# Varying a helical minibinder against a Prevotellaceae DUF2019 protein

The binder covered a mostly helical face of a DUF2019 domain-containing protein from Prevotellaceae, where aliphatic and aromatic patches lay among polar and charged side chains. Its 63 residues presented two helices to this surface and ended in an acidic tail.

Target sequence: MRNIRTIEGALNLFEKNAIIQGEAIISGNYKICNKTHDIITKCINFLKKKNKMDLLLPYLEHKNVSVRYIAASALLPLYTKESKKTLKWIRKKDKSIIGLNAEITLDEWRKEKWMKIIKKLWPKPCVL

Starting binder: SEEEREQLIYAAVQNALFTLQRWSNSLSPEEAAALREELMPKLERLMERRERGDDDDDDDDDD

Computed backbone of the complex, before any changes:
Amino acid sequence: MRNIRTIEGALNLFEKNAIIQGEAIISGNYKICNKTHDIITKCINFLKKKNKMDLLLPYLEHKNVSVRYIAASALLPLYTKESKKTLKWIRKKDKSIIGLNAEITLDEWRKEKWMKIIKKLWPKPCVL
Amino acid sequence: SEEEREQLIYAAVQNALFTLQRWSNSLSPEEAAALREELMPKLERLMERRERGDDDDDDDDDD
């Protein structure tokens, strides 16, 4: 069991698993994608609780495109301009599946909020 | 092949769902399955566009 106890540990696990997830996406290995997602989520939640999400900002320029994408997607609600800039770069430069993910992420963000998709899944109030 | 293409699309949909989950802080398995079905055809079309080698300067004039 991986135990996240330090900020540095969370950052290292985030980076390692983001790289693995990018390889899994490109190869279509969704089982590894799911495993790395769980670990990445724990790292992000740890950083949120410590109020240290800003430490992901350098990863927006990481050499690995998957690290860039995952950092941008996590930072988008907090560092919107910087994250959008990275996502637009990935969409334009990366010809793999990760570029498609950047395109969809920008589309969903632009369409008013990712929460709109989630609201379709819940019992509706009369306003929706 | 079709199987490899389907696995790539499925993995890309999963990654997009992971992004939405990060924004919402939670997403039930039922919600994730419904979103997957909504995103699959969109990703299929985008992937087909890229495989055909369409030029990148599709314009997207937001802000």
């Amino acid at each position: 069991m991986r135990n996240i106890r330090t900020i540095e540990g969370a950052l290292n696990l985030f980076e390692k698993n983001a790289i693995i997830q990018g390889e899994a996406i490109i190869s279509g290995n969704y089982k590894i994608c799911n495993k790395t997602h769980d670990i990445i989520t724990k790292c992000i939640n740890f950083l949120k609780k410590k109020n240290k999400m800003d430490l992901l900002l350098p990863y927006l320029e990481h050499k690995n495109v998957s690290v860039r994408y995952i950092a941008a997607s996590a930072l988008l609600p907090l560092y919107t301009k910087e994250s959008k800039k990275t996502l637009k770069w990935i969409r334009k430069k990366d010809k793999s599946i990760i570029g498609l993910n950047a395109e969809i992420t920008l589309d969903e963000w632009r369409k008013e909020k990712w929460m709109k998709i989630i609201k379709k899944l819940w019992p509706k109030p009369c306003v929706l | 092949s079709e199987e490899e293409r389907e696995q790539l699309i499925y993995a890309a949909v999963q990654n997009a769902l992971f992004t939405l989950q990060r924004w919402s802080n939670s997403l039930s398995p039922e919600e994730a399955a419904a979103l997957r079905e909504e995103l699959m055809p969109k990703l299929e079309r985008l992937m087909e566009r890229r495989e055909r080698g369409d030029d990148d300067d599709d314009d997207d004039d937001d802000d």

All structures and binding outcomes here were predicted, with no affinity measurements behind them. Each variant was compared with its parent, the best design up to that point.

## 1. K42R

Lys42, on the binder's second helix, lay against target Ile104 and formed a salt bridge with Asp107, close to the like charge of Lys111. With arginine there, the variant ranked about level with the parent, which was kept. It could not be placed reliably on the target, so arginine's contacts were unknown, although it preserved the positive charge.

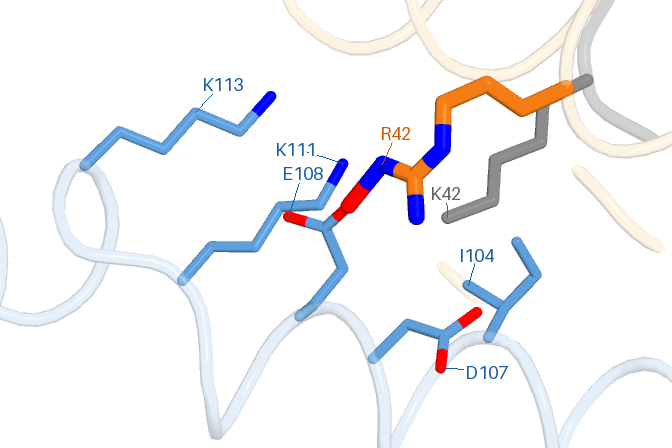
K42R near target Ile104, Asp107 and Lys111, with the old side chain in gray, the new one in orange and target residues in blue. Dashes in these pictures mark polar contacts in a single prediction; the text follows the consensus of the predictions, so the two can differ.

## 2. R22K

Arg22, on the binder's first helix, hydrogen-bonded to target Ser73. The lysine variant was predicted to bind more weakly and was dropped. Its binding geometry was uncertain, but lysine is shorter and lacks the broad hydrogen-bonding guanidinium group, so charge alone may not have sufficed.

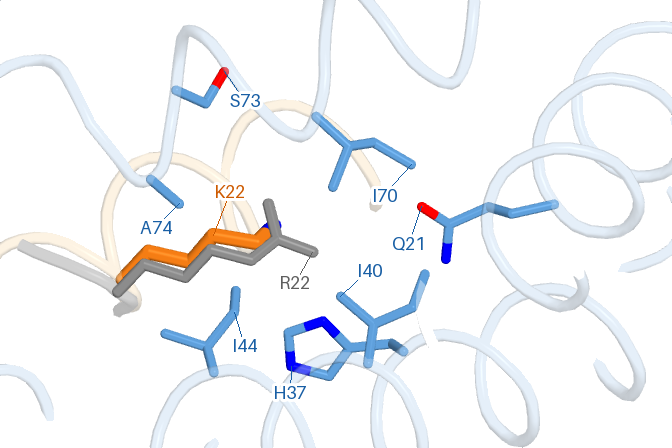
R22K with target His37, Ser73 and Ala74.

## 3. A12E

Binder Ala12, in the first helix, touched target Ile97 and hydrogen-bonded through its backbone to Asn101. Glutamate ranked lower, and alanine stayed. No dependable pose emerged. Where the backbone came this close to the target, a long, charged side chain probably had little room.

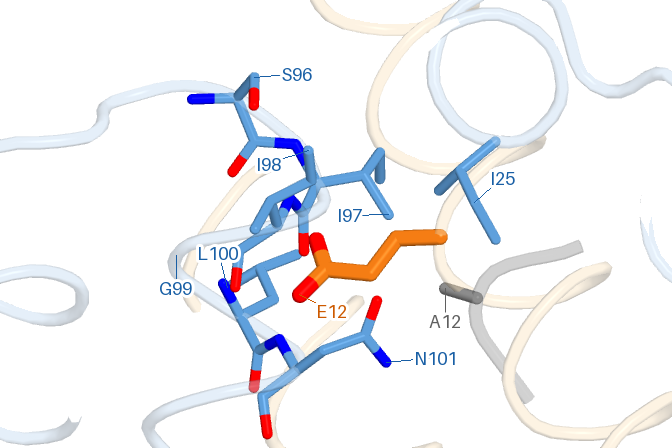
A12E, laid onto the earlier design's pose, near target Ile25, Ile97 and Asn101.

## 4. A12G

This change removed the methyl group with which binder Ala12 met target Ile97. The variant was predicted to bind much more tightly and became the parent.

Gly12 kept the backbone bond to Asn101. Binder Asn15 gained a hydrogen bond to target Gln21 and binder Leu43 reached Ile97, while the binder's own Gln21 lost its bond to target His37. Glycine usually costs helix stability, so the gain suggested that even a methyl had kept the helix from settling against the target.

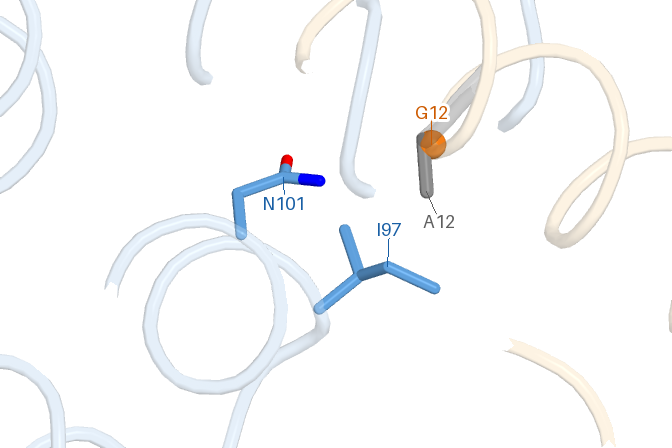
A12G beside target Ile97 and Asn101.

## 5. N15D

Binder Asn15, a turn further along, rested on target Ile25 and Asn101 and hydrogen-bonded to target Gln21 and Asn101. Aspartate left predicted binding essentially unchanged and was not adopted.

Asp15 kept both hydrogen bonds and added one to Tyr69, but binder Phe18 and Thr19 lost contact with target Cys33 and Ser73, respectively. The site seemed to accept either small polar residue, with gains and losses perhaps cancelling.

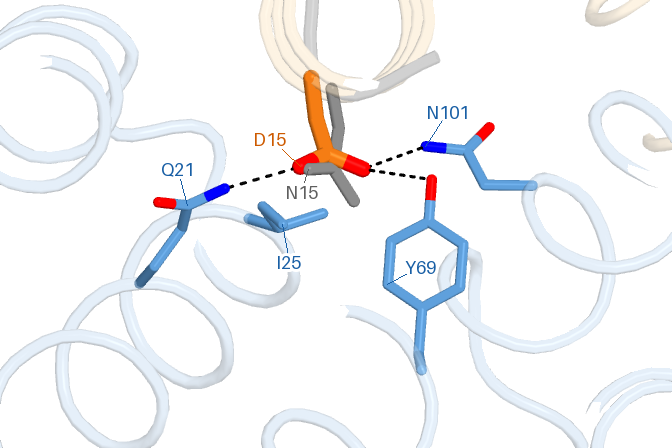
N15D among target Gln21, Ile25, Tyr69 and Asn101.

## 6. F18I

The ring of binder Phe18, in the first helix, lay across target Cys33, Asn34 and His37. The isoleucine variant was expected to be a much weaker binder and was set aside. Without a trustworthy pose the cause was unclear, though a side chain that branches right beside the backbone may have fitted badly here.

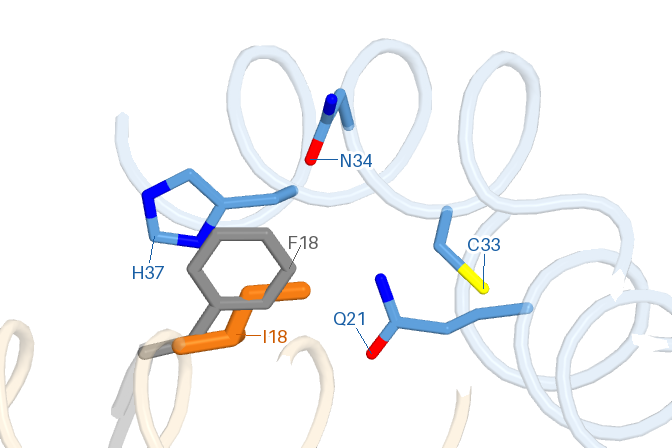
F18I facing target Gln21, Cys33, Asn34 and His37.

## 7. Y10F+E38L

Binder Tyr10 contacted target Tyr30 from the first helix. Glu38, on the second, formed salt bridges with target Lys111 and Lys113 while sitting near Glu108. The double variant ranked far lower and was discarded.

Its position on the target was unresolved. Leucine could not pair with the lysines, which was a plausible cost, but the missing tyrosine hydroxyl could also have mattered.

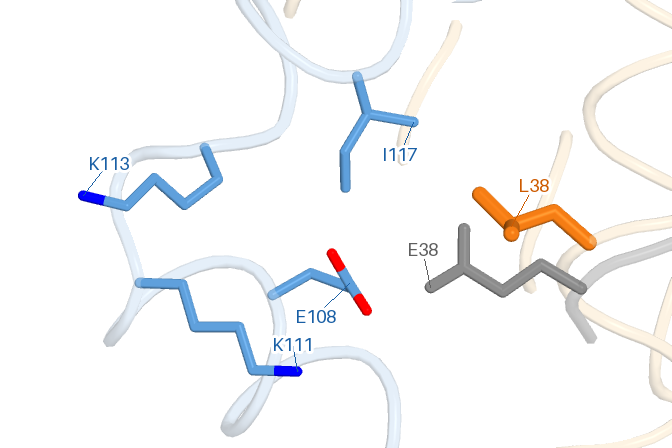
E38L near target Glu108, Lys111 and Lys113.

## 8. L8I+M47W

In the parent, binder Leu8 in the first helix touched target Ile26, and Met47 in the second covered Ile97 and Leu100. Together the changes were predicted to tighten binding, and both were carried forward.

Ile8 now met Ile97, while Trp47 retained methionine's partners. Binder Gln21 recovered its bond to target His37, and binder Arg22 touched Ala74. Fuller burial of the hydrophobic patch around Ile97 was a likely explanation, although neither change could be credited alone.

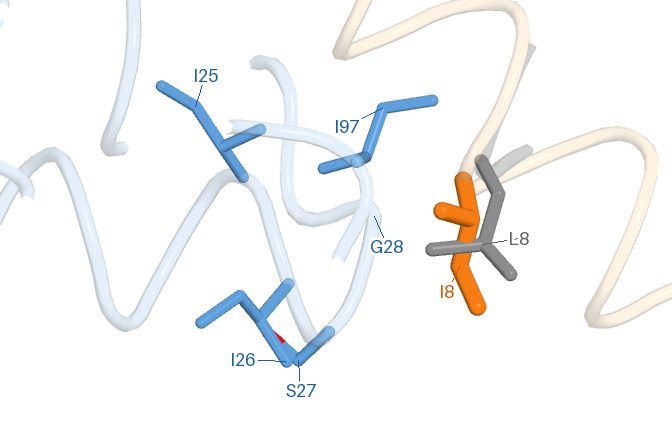
L8I with target Ile25, Ile26 and Ile97.

## 9. F18P

Binder Phe18 now contacted target Gln21 as well as Cys33, Asn34 and His37. With proline, predicted binding was much weaker, so the parent stood. The complex could not be modelled with confidence. Proline lacks the amide hydrogen a helix needs, and it probably distorted the segment carrying much of the interface.

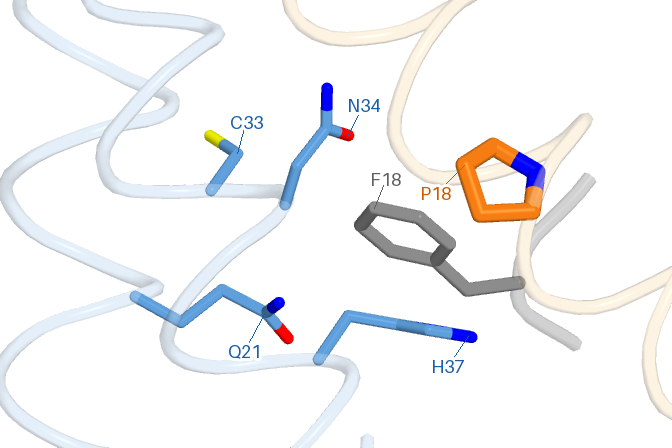
F18P opposite target Gln21, Cys33, Asn34 and His37.

## 10. K42L

Binder Lys42 was paired with target Asp107 in a salt bridge. The leucine variant ranked lower and was not kept.

Leu42 lay against Ile104 but gave up the ion pair. Binder Gln21 and Trp23 also lost hydrogen bonds to target His37 and Trp122, while Asp62 in the tail found target Lys88. Hydrophobic contact apparently could not replace a positive charge beside this acidic stretch.

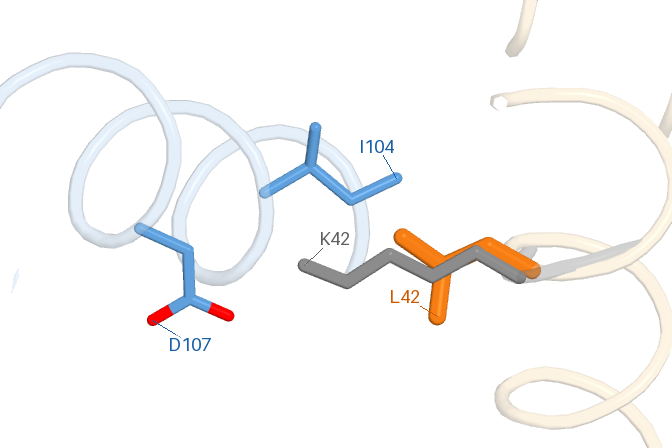
K42L next to target Ile104 and Asp107.

## 11. N15K+R50Y

Binder Asn15 touched target Ile25 and hydrogen-bonded to Asn101. Arg50, on the second helix, bonded to the backbone of target Asp94 and Ser96 and lay along Lys95 and Leu100. This variant was predicted to bind far more weakly, and neither change was retained.

No reliable arrangement was found. Lysine may have been too long for the polar site, and tyrosine could hardly mimic arginine's hold on the loop backbone, but the two effects were not separated.

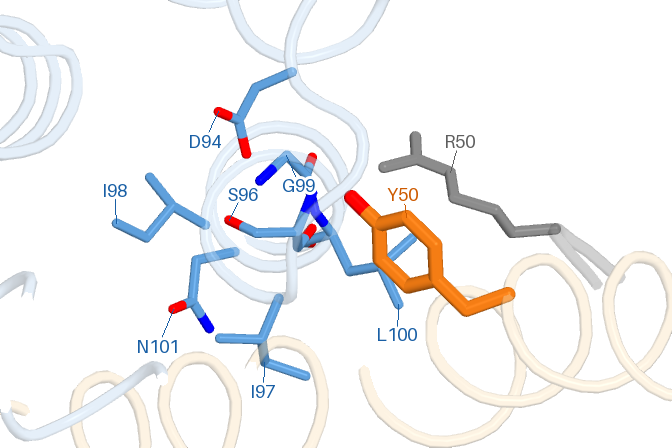
R50Y, laid onto the earlier design's pose, near target Asp94, Ser96 and Leu100.

## 12. E38D+L46F

Both changes fell in the binder's second helix, where Glu38 paired with target Lys111 and Lys113, and Leu46 sat against Leu100, Glu103 and Ile104. The variant ranked far below the parent and was dropped.

Asp38 made no lasting contact with the target, whereas Phe46 kept leucine's partners. Aspartate was probably too short to reach the lysines. Both variants that removed Glu38 had fared poorly, but each carried another change, and here the bulk of phenylalanine might have contributed.

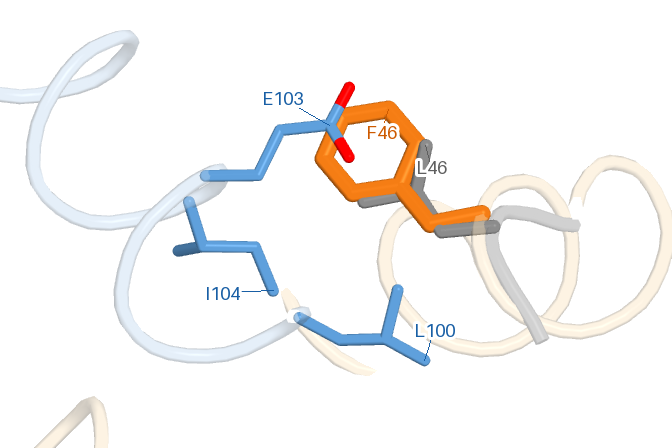
L46F against target Leu100, Glu103 and Ile104.

## 13. A16V

Binder Ala16, in the first helix, only grazed target Tyr69, Asn101 and Ile104. The valine variant was expected to be a stronger binder and took over as parent.

Val16 sat firmly against Asn101 and Ile104, and neighbouring Asn15 shifted its side-chain packing from Asn101 to Tyr69. The extra methyl groups seemed to fill a small gap, just one turn from a position where removing a methyl had helped.

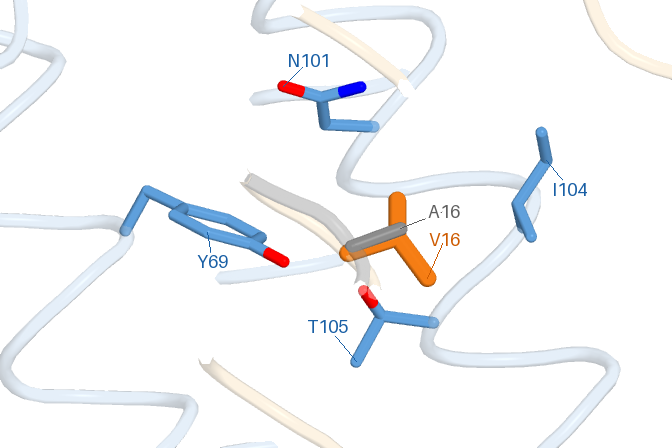
A16V among target Tyr69, Asn101, Ile104 and Thr105.

## 14. F18G+K42R

Binder Phe18 still covered target Gln21, Cys33, Asn34 and His37, while Lys42 touched Ile104 and paired with Asp107. The double variant ranked about the same, and the parent remained.

Gly18 merely brushed His37, and Arg42 moved its salt bridge to Glu108, near Lys111. Binder Arg22 left Ser73 for hydrogen bonds to target His37 and Thr41, binder Thr19 bonded to Ser73 instead, and Asn15 lost its bond to Asn101. This rearrangement may have offset the missing ring. The earlier penalties at position 18 thus looked more like problems of shape or backbone geometry than of lost aromatic contact.

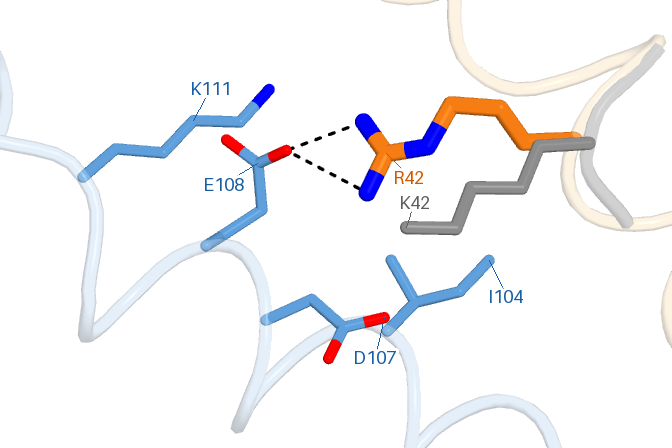
K42R in the double variant, with target Ile104, Asp107, Glu108 and Lys111.

## 15. K42R

Here arginine alone replaced binder Lys42, with its contacts to target Ile104 and Asp107. Predicted binding hardly moved, and lysine was retained.

Arg42 again paired with Glu108 and approached Lys111, apparently trading one acidic partner for another. This made it unlikely that arginine had masked a large cost of glycine in the previous variant.

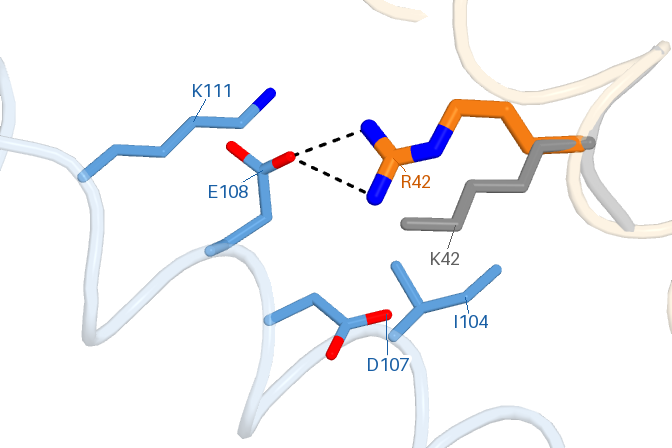
K42R alone, with target Ile104, Asp107, Glu108 and Lys111.

## 16. N15H

Binder Asn15 lay against target Ile25 and Tyr69 and hydrogen-bonded to Asn101. Histidine was predicted to bind more weakly and was not taken up.

His15 preserved those interactions, while binder Phe18 lost touch with target Gln21 and binder Arg50 gained contact with Lys95. The contacts did not clearly explain the drop, though the ring may have been too bulky for a site that tolerated aspartate.

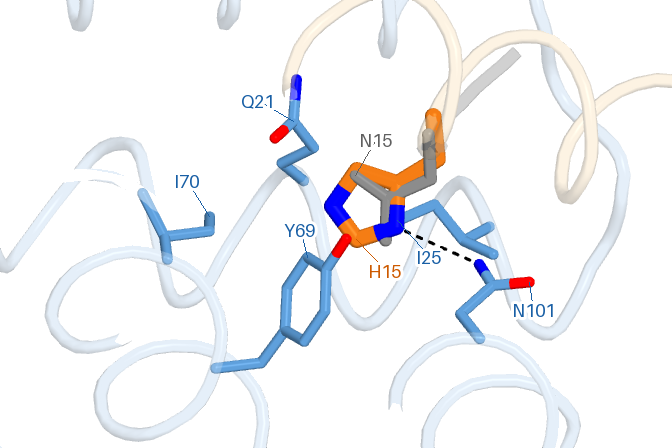
N15H surrounded by target Gln21, Ile25, Tyr69 and Asn101.

## What this target wants from a binder

The best design was variant 13, carrying L8I+A12G+A16V+M47W. It ranked far above the start, and its interface was modelled with confidence.

Final binder: SEEEREQIIYAGVQNVLFTLQRWSNSLSPEEAAALREELMPKLERLWERRERGDDDDDDDDDD

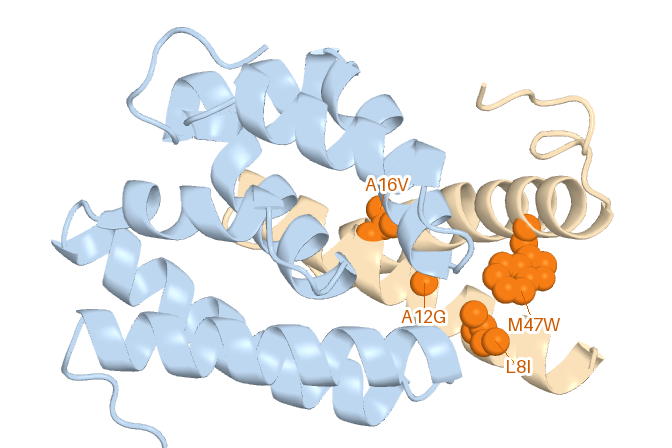
The final complex, with the target in pale blue, the binder in pale orange and side chains that differ from the start as orange spheres.

The predictions favored a close fit of the first helix around target Asn101, with glycine at binder position 12, a small polar residue at 15 and valine at 16. They also favored hydrophobic cover over target Ile97, Leu100 and Ile104, supplied by binder Ile8, Leu43, Leu46 and Trp47. Binder Trp23, never varied, appeared to be another anchor, nestled among target Leu76, Pro77, Trp109 and Trp114.

Among the charged positions, the predictions preferred arginine at 22, facing target Ser73, and lysine or arginine at 42, near Asp107 and Glu108. Binder Glu38, reaching target Lys111, and Arg50, holding the loop around Asp94, seemed worth keeping, though both were changed only in double variants. The predictions argued against glutamate at 12, larger residues at 15, lysine at 22, leucine at 42, and isoleucine or proline at 18, even though the ring there appeared dispensable.